A nanobody against a dATP/dGTP diphosphohydrolase N-terminal domain-containing protein

This site on the target, a dATP/dGTP diphosphohydrolase N-terminal domain-containing protein, sets an oily helical surface beside a polar loop. A binder must cover the hydrophobic side chains while replacing the hydrogen bonds that nearby polar groups make with water.

Target sequence: MSTKTKMKPLPKWFNGDVYPKGGTVENIFTGEPAELNANELSMYDLIMGLTMILERTGYRSEKLMKDHRRGLDWFRRANALAYMILLD

Starting nanobody: QVQLVETGGGLVQPGGSLRLSCTASGFTYNFPWRTWYRQAPGKQRELVAVINGNGSIINYTDSVRGRFTISRDNTKNMVYLQMNSLKPEDTAVYYCNVVHSNSWGQGTQVTVSS

Co-folded model of the target and the binder:
């Protein structure tokens, strides 16, 4: 019974949009769904926004690259299954 | 269905200013990041600016950094691009978009010319 484990808190450095509820999101390439809690959805949103910025602007911001790496690390620890579906 | 309407373009002299506006409606998934792109004749569409839902994260392509400002008003579901110190190389059709949307509006033409 691990589907309702406690929600990992967002890290102090988190500066993205905070969602009040989780939801189901799909991998943008494969369509495979994953269910995320509110904090996982908040971090996923940040990771995807940072990915777009970094890819389109040539990876110039050290801060955004650091936040992107920290976000991926946080997410993998929070929900390894969803990480493999959505971000690997 | 996402619908995107860009307004505010026009003809200005180098050094001039314009403010573009974008309305977006029809979202079924609540991914709040908004973007401005531009496309000059014969070129690929390029990212200009991006803003997240609460405005805490903003980024610009290098060629407009310091001259353009993206902003939003979530109560009106509006996104803006203030363009200052315009140069001829800024001439393009400007489009707003929602991340992960393949739908595009008509765009708004910006022409910077003597």
């Amino acid at each position: 019974m691990s589907t309702k484990t406690k929600m990992k808190p967002l890290p102090k450095w988190f500066n993205g949009d905070v969602y009040p509820k989780g939801g189901t999101v799909e991998n943008i390439f494969t369509g495979e769904p994953a269910e995320l809690n509110a904090n996982e959805l908040s971090m996923y949103d940040l990771i995807m926004g940072l990915t777009m910025i970094l890819e389109r602007t040539g990876y110039r911001s050290e801060k955004l690259m650091k936040d992107h790496r920290r976000g991926l690390d946080w997410f993998r620890r929070a929900n390894a299954l969803a990480y493999m579906i959505l971000l690997d | 269905q996402v619908q995107l309407v860009e307004t505010g373009g026009g003809l200005v002299q180098p050094g001039g200013s314009l403010r573009l506006s974008c309305t977006a409606s029809g979202f079924t998934y609540n991914f709040p990041w908004r973007t401005w792109y531009r496309q000059a004749p014969g070129k690929q569409r390029e990212l200009v600016a991006v803003i997240n839902g609460n405005g805490s994260i903003i980024n610009y392509t290098d060629s407009v950094r310091g001259r353009f400002t993206i902003s939003r008003d979530n109560t009106k579901n509006m996104v803006y691009l203030q363009m200052n110190s315009l140069k001829p190389e800024d001439t393009a059709v400007y489009y707003c978009n929602v991340v992960h949307s393949n739908s595009w509006g008509q765009g708004t033409q910006v022409t910077v010319s003597s």

Numbering is sequential along each chain, and residues belong to the binder unless assigned to the target. All structures and changes in binding are predictions rather than measurements. Each trial modifies the baseline, the best design so far.

The first trial combines F31H in CDR1 with H100Y in CDR3. Phe31 rests on target Asp45 and Met48, while His100 only grazes that methionine. Predicted affinity stands above that of the starting design, and both changes are kept. Tyr100 lies against target Ile28, Met48 and Met52 and hydrogen-bonds to both methionine backbones. This probably outweighs the packing lost by His31, which merely brushes target Tyr19.

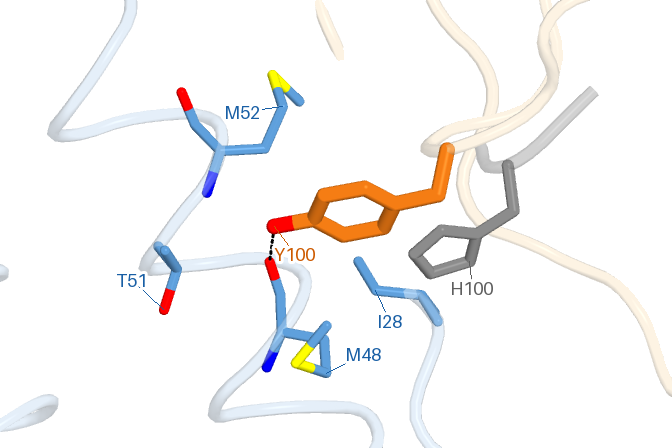
H100Y, with the old side chain gray, the new one orange, and target Ile28, Met48 and Met52 blue. These views use one predicted model apiece and draw its polar contacts as dashes; the discussion ignores those that don't recur across predictions.

Next come N30I and, in CDR2, N54S. Asn30 skims target Tyr19, and the Asn54 backbone hydrogen-bonds to target Asp17. Modelled binding deteriorates sharply, so the baseline stays. Ser54 adds a bond to target Asp17, while Asn52 loses its own and Asp62 loses a salt bridge to target Arg60. These shifts do not clearly explain so large a drop.

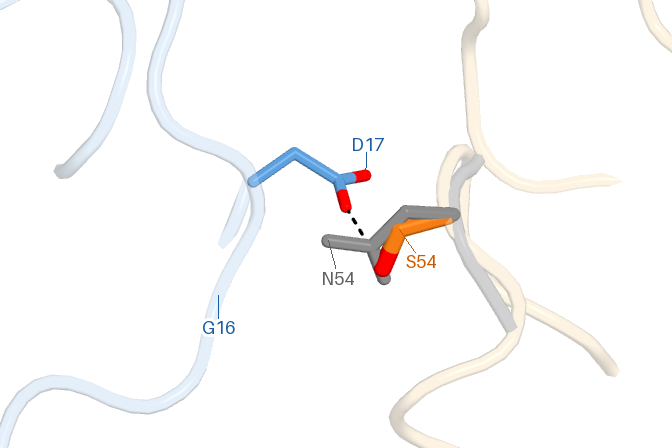
N54S beside target Gly16 and Asp17.

Y29S, H31F and G53K follow. Tyr29 and His31 lightly touch target Thr24 and Tyr19, respectively, and the Gly53 backbone bonds to target Asp17. The predicted outcome is a gain, and all three join the baseline. Ser29 makes no lasting contact, Lys53 keeps the backbone bond, and Phe31 covers target Asp45, Met48 and Gly49. Restored aromatic packing is a plausible cause, though it is not isolated.

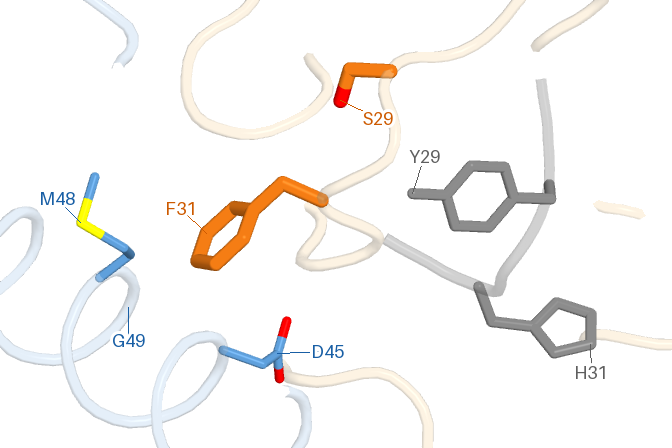
H31F and Y29S with target Asp45, Met48 and Gly49, the old binder overlaid on the new pose.

T28P and N30I alter a threonine with no stable contact and an asparagine now grazing target Thr24. Computed binding comes out about equal to the baseline, which is retained. Neither new residue engages the target, suggesting that these side chains contribute little here.

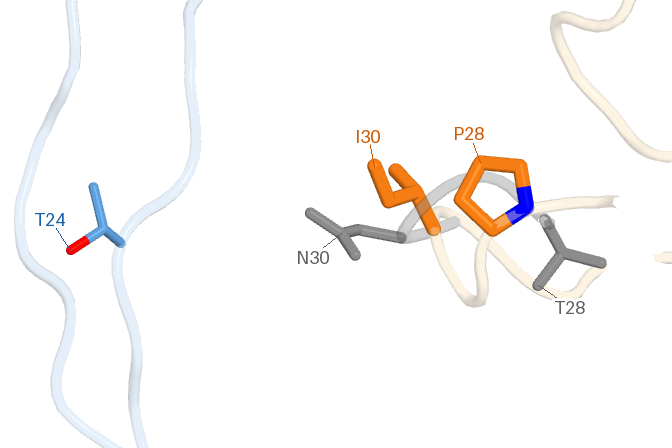
T28P and N30I with target Thr24.

Another trial joins W33F, K53H and Y100L. Trp33 hydrogen-bonds to target Asp45 and presses against it and target Leu46 and Gly49. The Lys53 backbone holds target Asp17, and Tyr100 covers the target methionines. Predicted affinity falls far below the baseline, and the variant is dropped. No reliable pose emerges, but the loss of the indole NH and the tyrosine ring may weaken two anchors together.

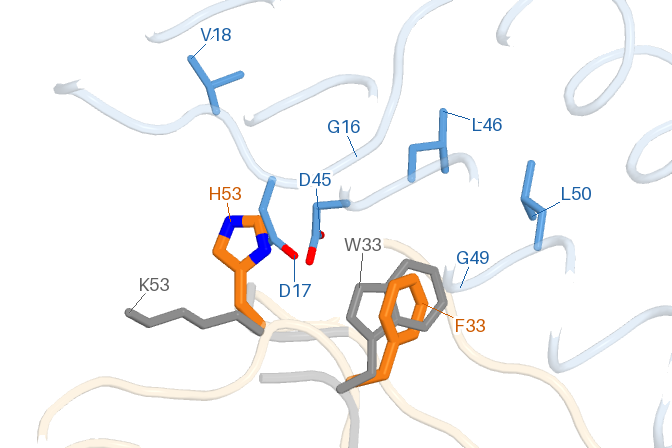
W33F and K53H overlaid on the earlier pose, with target Asp17, Asp45, Leu46 and Gly49.

W33H and I57T replace the same tryptophan and an isoleucine resting on target Asn15. Binding is expected to deteriorate severely, and neither change is kept. The new contacts are uncertain. Histidine can donate a hydrogen bond but probably cannot fill the space an indole occupies.

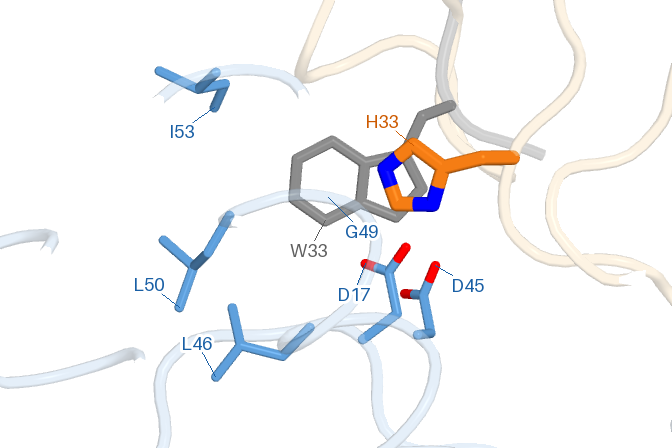
W33H among target Asp45, Leu46 and Gly49.

N52H and N54K exchange two asparagines that both touch and hydrogen-bond to target Asp17. The computed outcome is a large loss, leaving the baseline in place. The variant has no dependable placement. Larger side chains may disrupt the close fit around the carboxylate, despite lysine's complementary charge.

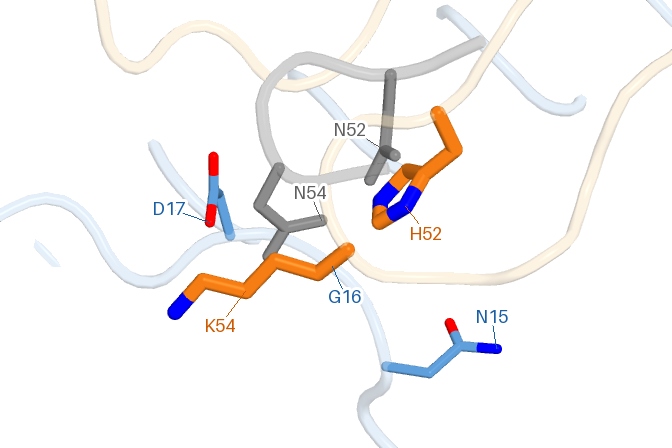
N52H and N54K beside target Asn15, Gly16 and Asp17.

N52D, I57Q and Y100V alter the partners of target Asp17, Asn15 and the methionine patch, respectively. Predicted binding comes out much weaker, and the changes are discarded. Without a trustworthy pose, charge repulsion and lost aromatic packing are reasonable but inseparable explanations.

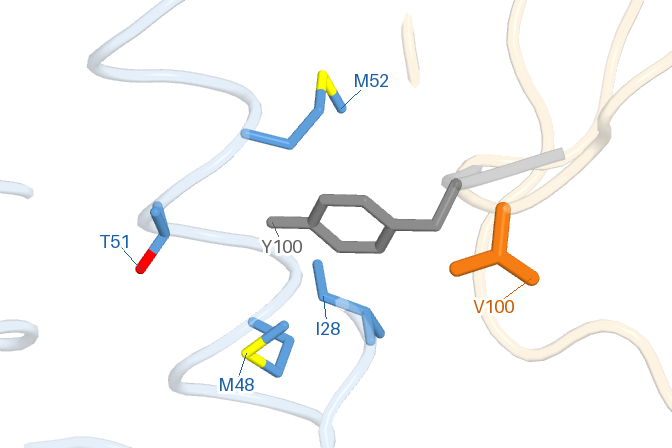
Y100V overlaid on the earlier pose, with target Ile28, Met48 and Met52.

N52H returns with I57L, again at the contacts with target Asp17 and Asn15. Modelled affinity stands far below the baseline, which remains. No clear pose forms. Both variants carrying His52 fare badly, suggesting that a ring fits poorly there, although neither tests it alone.

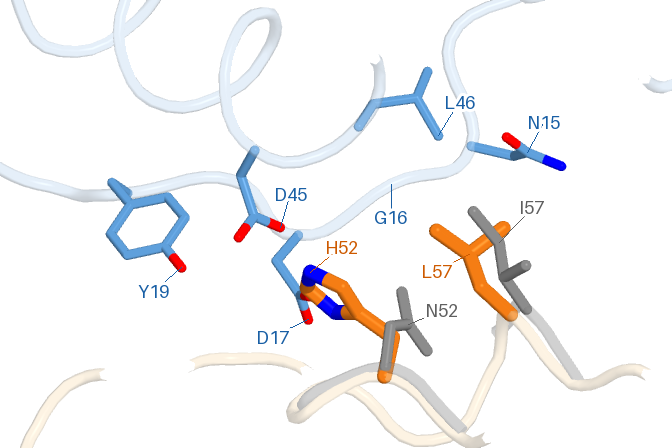
N52H and I57L overlaid on the earlier pose, with target Asn15 and Asp17.

P32D is then paired with N54S. Pro32 brushes target Tyr19 and Asp45, while Asn54 packs against and bonds to target Asp17. Binding is predicted to improve, and this becomes the baseline. Asp32 has no persistent contact, and Ser54 preserves the hydrogen bonding. Elsewhere, Asn30 gains packing and a backbone bond with target Tyr19, and framework Tyr37 bonds to target Arg56. The benefit may therefore be indirect, through altered seating of the binder.

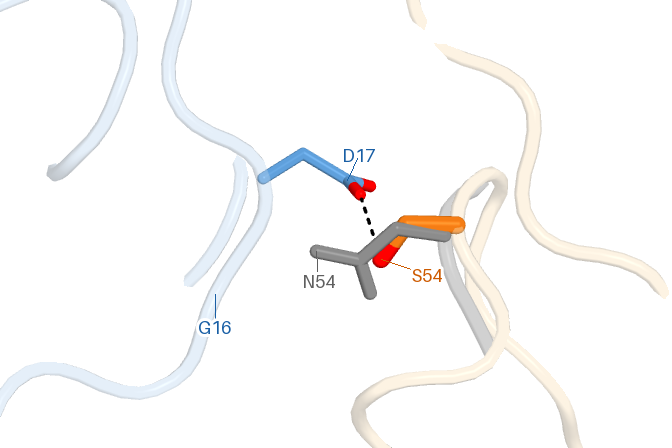
N54S with target Gly16 and Asp17.

N52D and S54Y change two hydrogen-bond partners of target Asp17. The predicted outcome is a loss, and neither is adopted. Tyr54 keeps the backbone bond and leans on that aspartate, but Asp52 sits near the like charges of target Asp17 and Asp45, probably repelling them. The recently gained Asn30 and Tyr37 contacts also disappear.

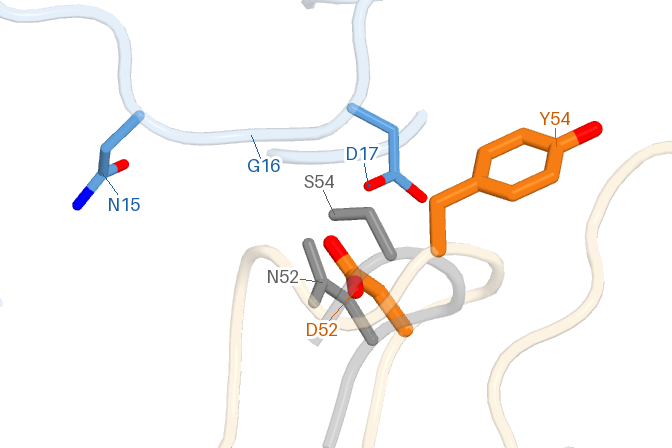
N52D and S54Y beside target Asn15, Gly16 and Asp17.

N52S, S56G and V99W come next. Asn52 bonds to target Asp17, Ser56 bonds to the backbone of target Asn15, and Val99 touches target Met52. Computed binding comes out about equal, so the baseline holds. Ser52 and Gly56 give up their bonds, while Trp99 meets target Met48 and Phe31 shifts toward target Tyr19, Val25 and Leu41. New packing may offset the lost polar contacts.

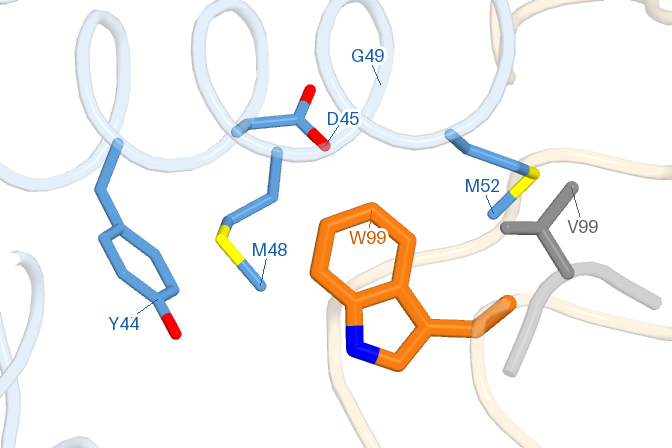
V99W near target Met48 and Met52.

N30G and W33L replace the asparagine on target Tyr19 and the tryptophan on target Asp45, Leu46 and Gly49. Predicted affinity lies far below the baseline, and both are set aside. The pose is unresolved, but leucine lacks the broad ring and hydrogen-bond donor that this position appears to need.

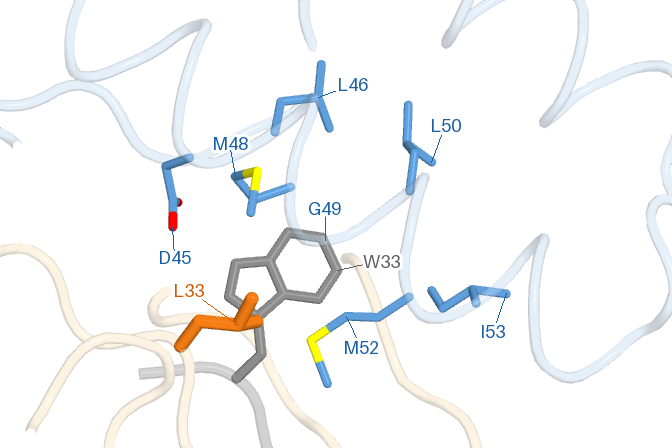
W33L among target Asp45, Leu46 and Gly49.

W33L is also combined with F31Y, which adds a hydroxyl to the ring lying on target Asp45 and Met48. Modelled binding deteriorates greatly, with no credible pose, and the baseline is unchanged. The shared loss of Trp33 is the likelier cause, so Tyr31 cannot be judged separately.

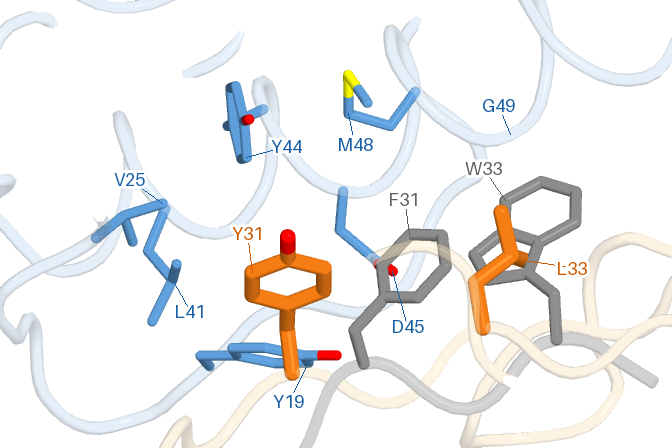
F31Y and W33L with target Tyr19, Asp45, Met48 and Gly49.

F31T and W33Q put polar residues in place of those same rings on the target helix. The predicted outcome is a heavy loss, and neither is carried forward. Thr31 contacts target Tyr19, Leu41 and Asp45. Gln33 still bonds to target Asp45 but no longer covers target Leu46 and Gly49, suggesting that hydrogen bonding cannot substitute for aromatic surface.

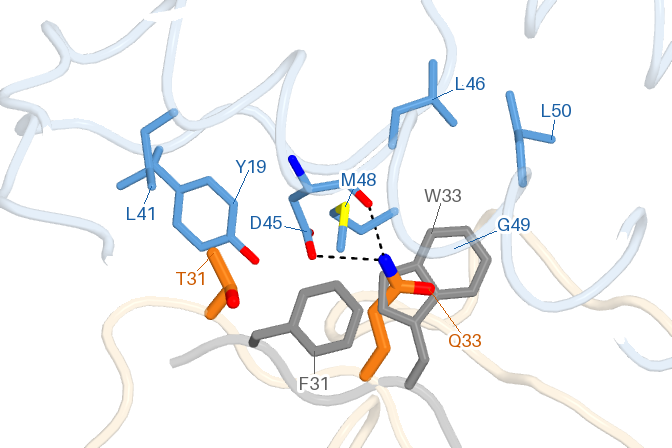
F31T and W33Q with target Tyr19, Leu41, Asp45 and Leu46.

V50T, S54N and I57V alter Val50, which rests on target Met52 and Ile53, and the partners of target Asp17 and Asn15. Predicted binding comes out about the same, and the baseline is kept. Each replacement retains its partners, probably because shape or bonding ability is largely conserved. Since asparagine returns at position 54 without evident cost, serine alone is unlikely to explain the earlier gain.

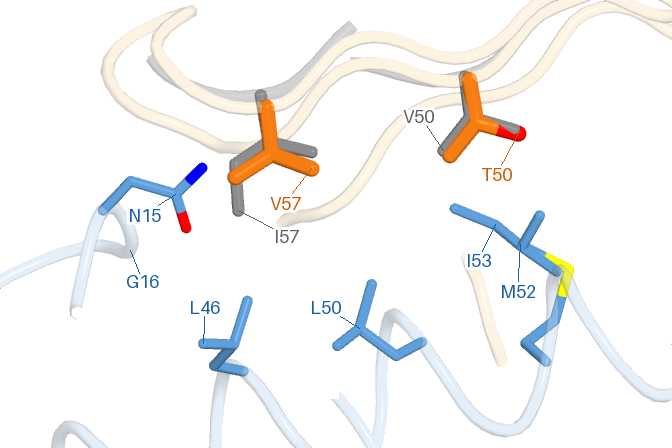
V50T and I57V with target Asn15, Met52 and Ile53.

S54N, S56T and V99Y change the residues contacting target Asp17, Asn15 and Met52, respectively. Computed affinity stands level with the baseline, which stays. Asn54 and Thr56 maintain the loop bonds, and Asn54 adds one to the backbone of target Gly16. Tyr99 takes over target Met48 as Phe31 shifts away, so a large ring here seems mainly to redistribute packing.

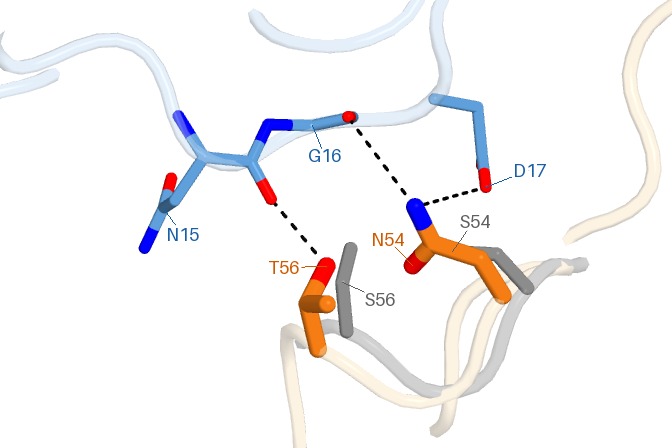
S54N and S56T beside target Asn15, Gly16 and Asp17.

The best design carries Y29S, P32D, G53K, N54S and H100Y. It has a confidently modelled interface and is predicted to bind far better than the start.

Final sequence: QVQLVETGGGLVQPGGSLRLSCTASGFTSNFDWRTWYRQAPGKQRELVAVINKSGSIINYTDSVRGRFTISRDNTKNMVYLQMNSLKPEDTAVYYCNVVYSNSWGQGTQVTVSS

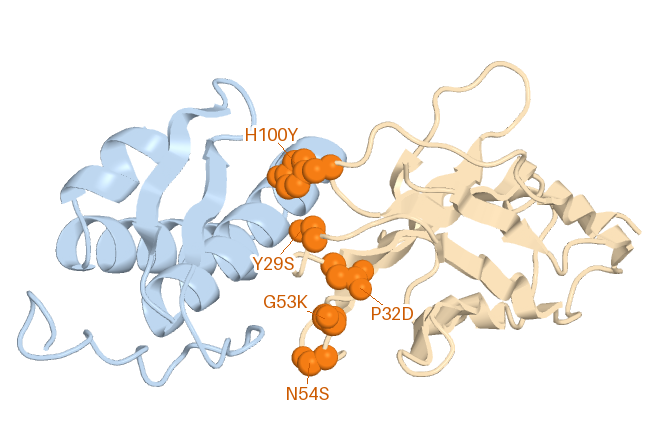
The final complex, with the target pale blue, the binder pale orange, and side chains that differ from the start as orange spheres.

The predictions favor aromatic side chains along the target helix: Phe31 on target Asp45 and Met48, Trp33 bonding to target Asp45 while covering target Leu46 and Gly49, and Tyr100 on target Ile28, Met48 and Met52. Around target Asp17, they favor compact, neutral hydrogen-bond donors at positions 52 and 54, supported by backbone bonds from 53 and 54. Positions 50, 56 and 57 accept conservative changes, and 99 accepts larger rings without clear benefit. Although each was tested only alongside other changes, the choices to avoid appear to be replacing Trp33, making Tyr100 aliphatic, and placing histidine or a negative charge at position 52.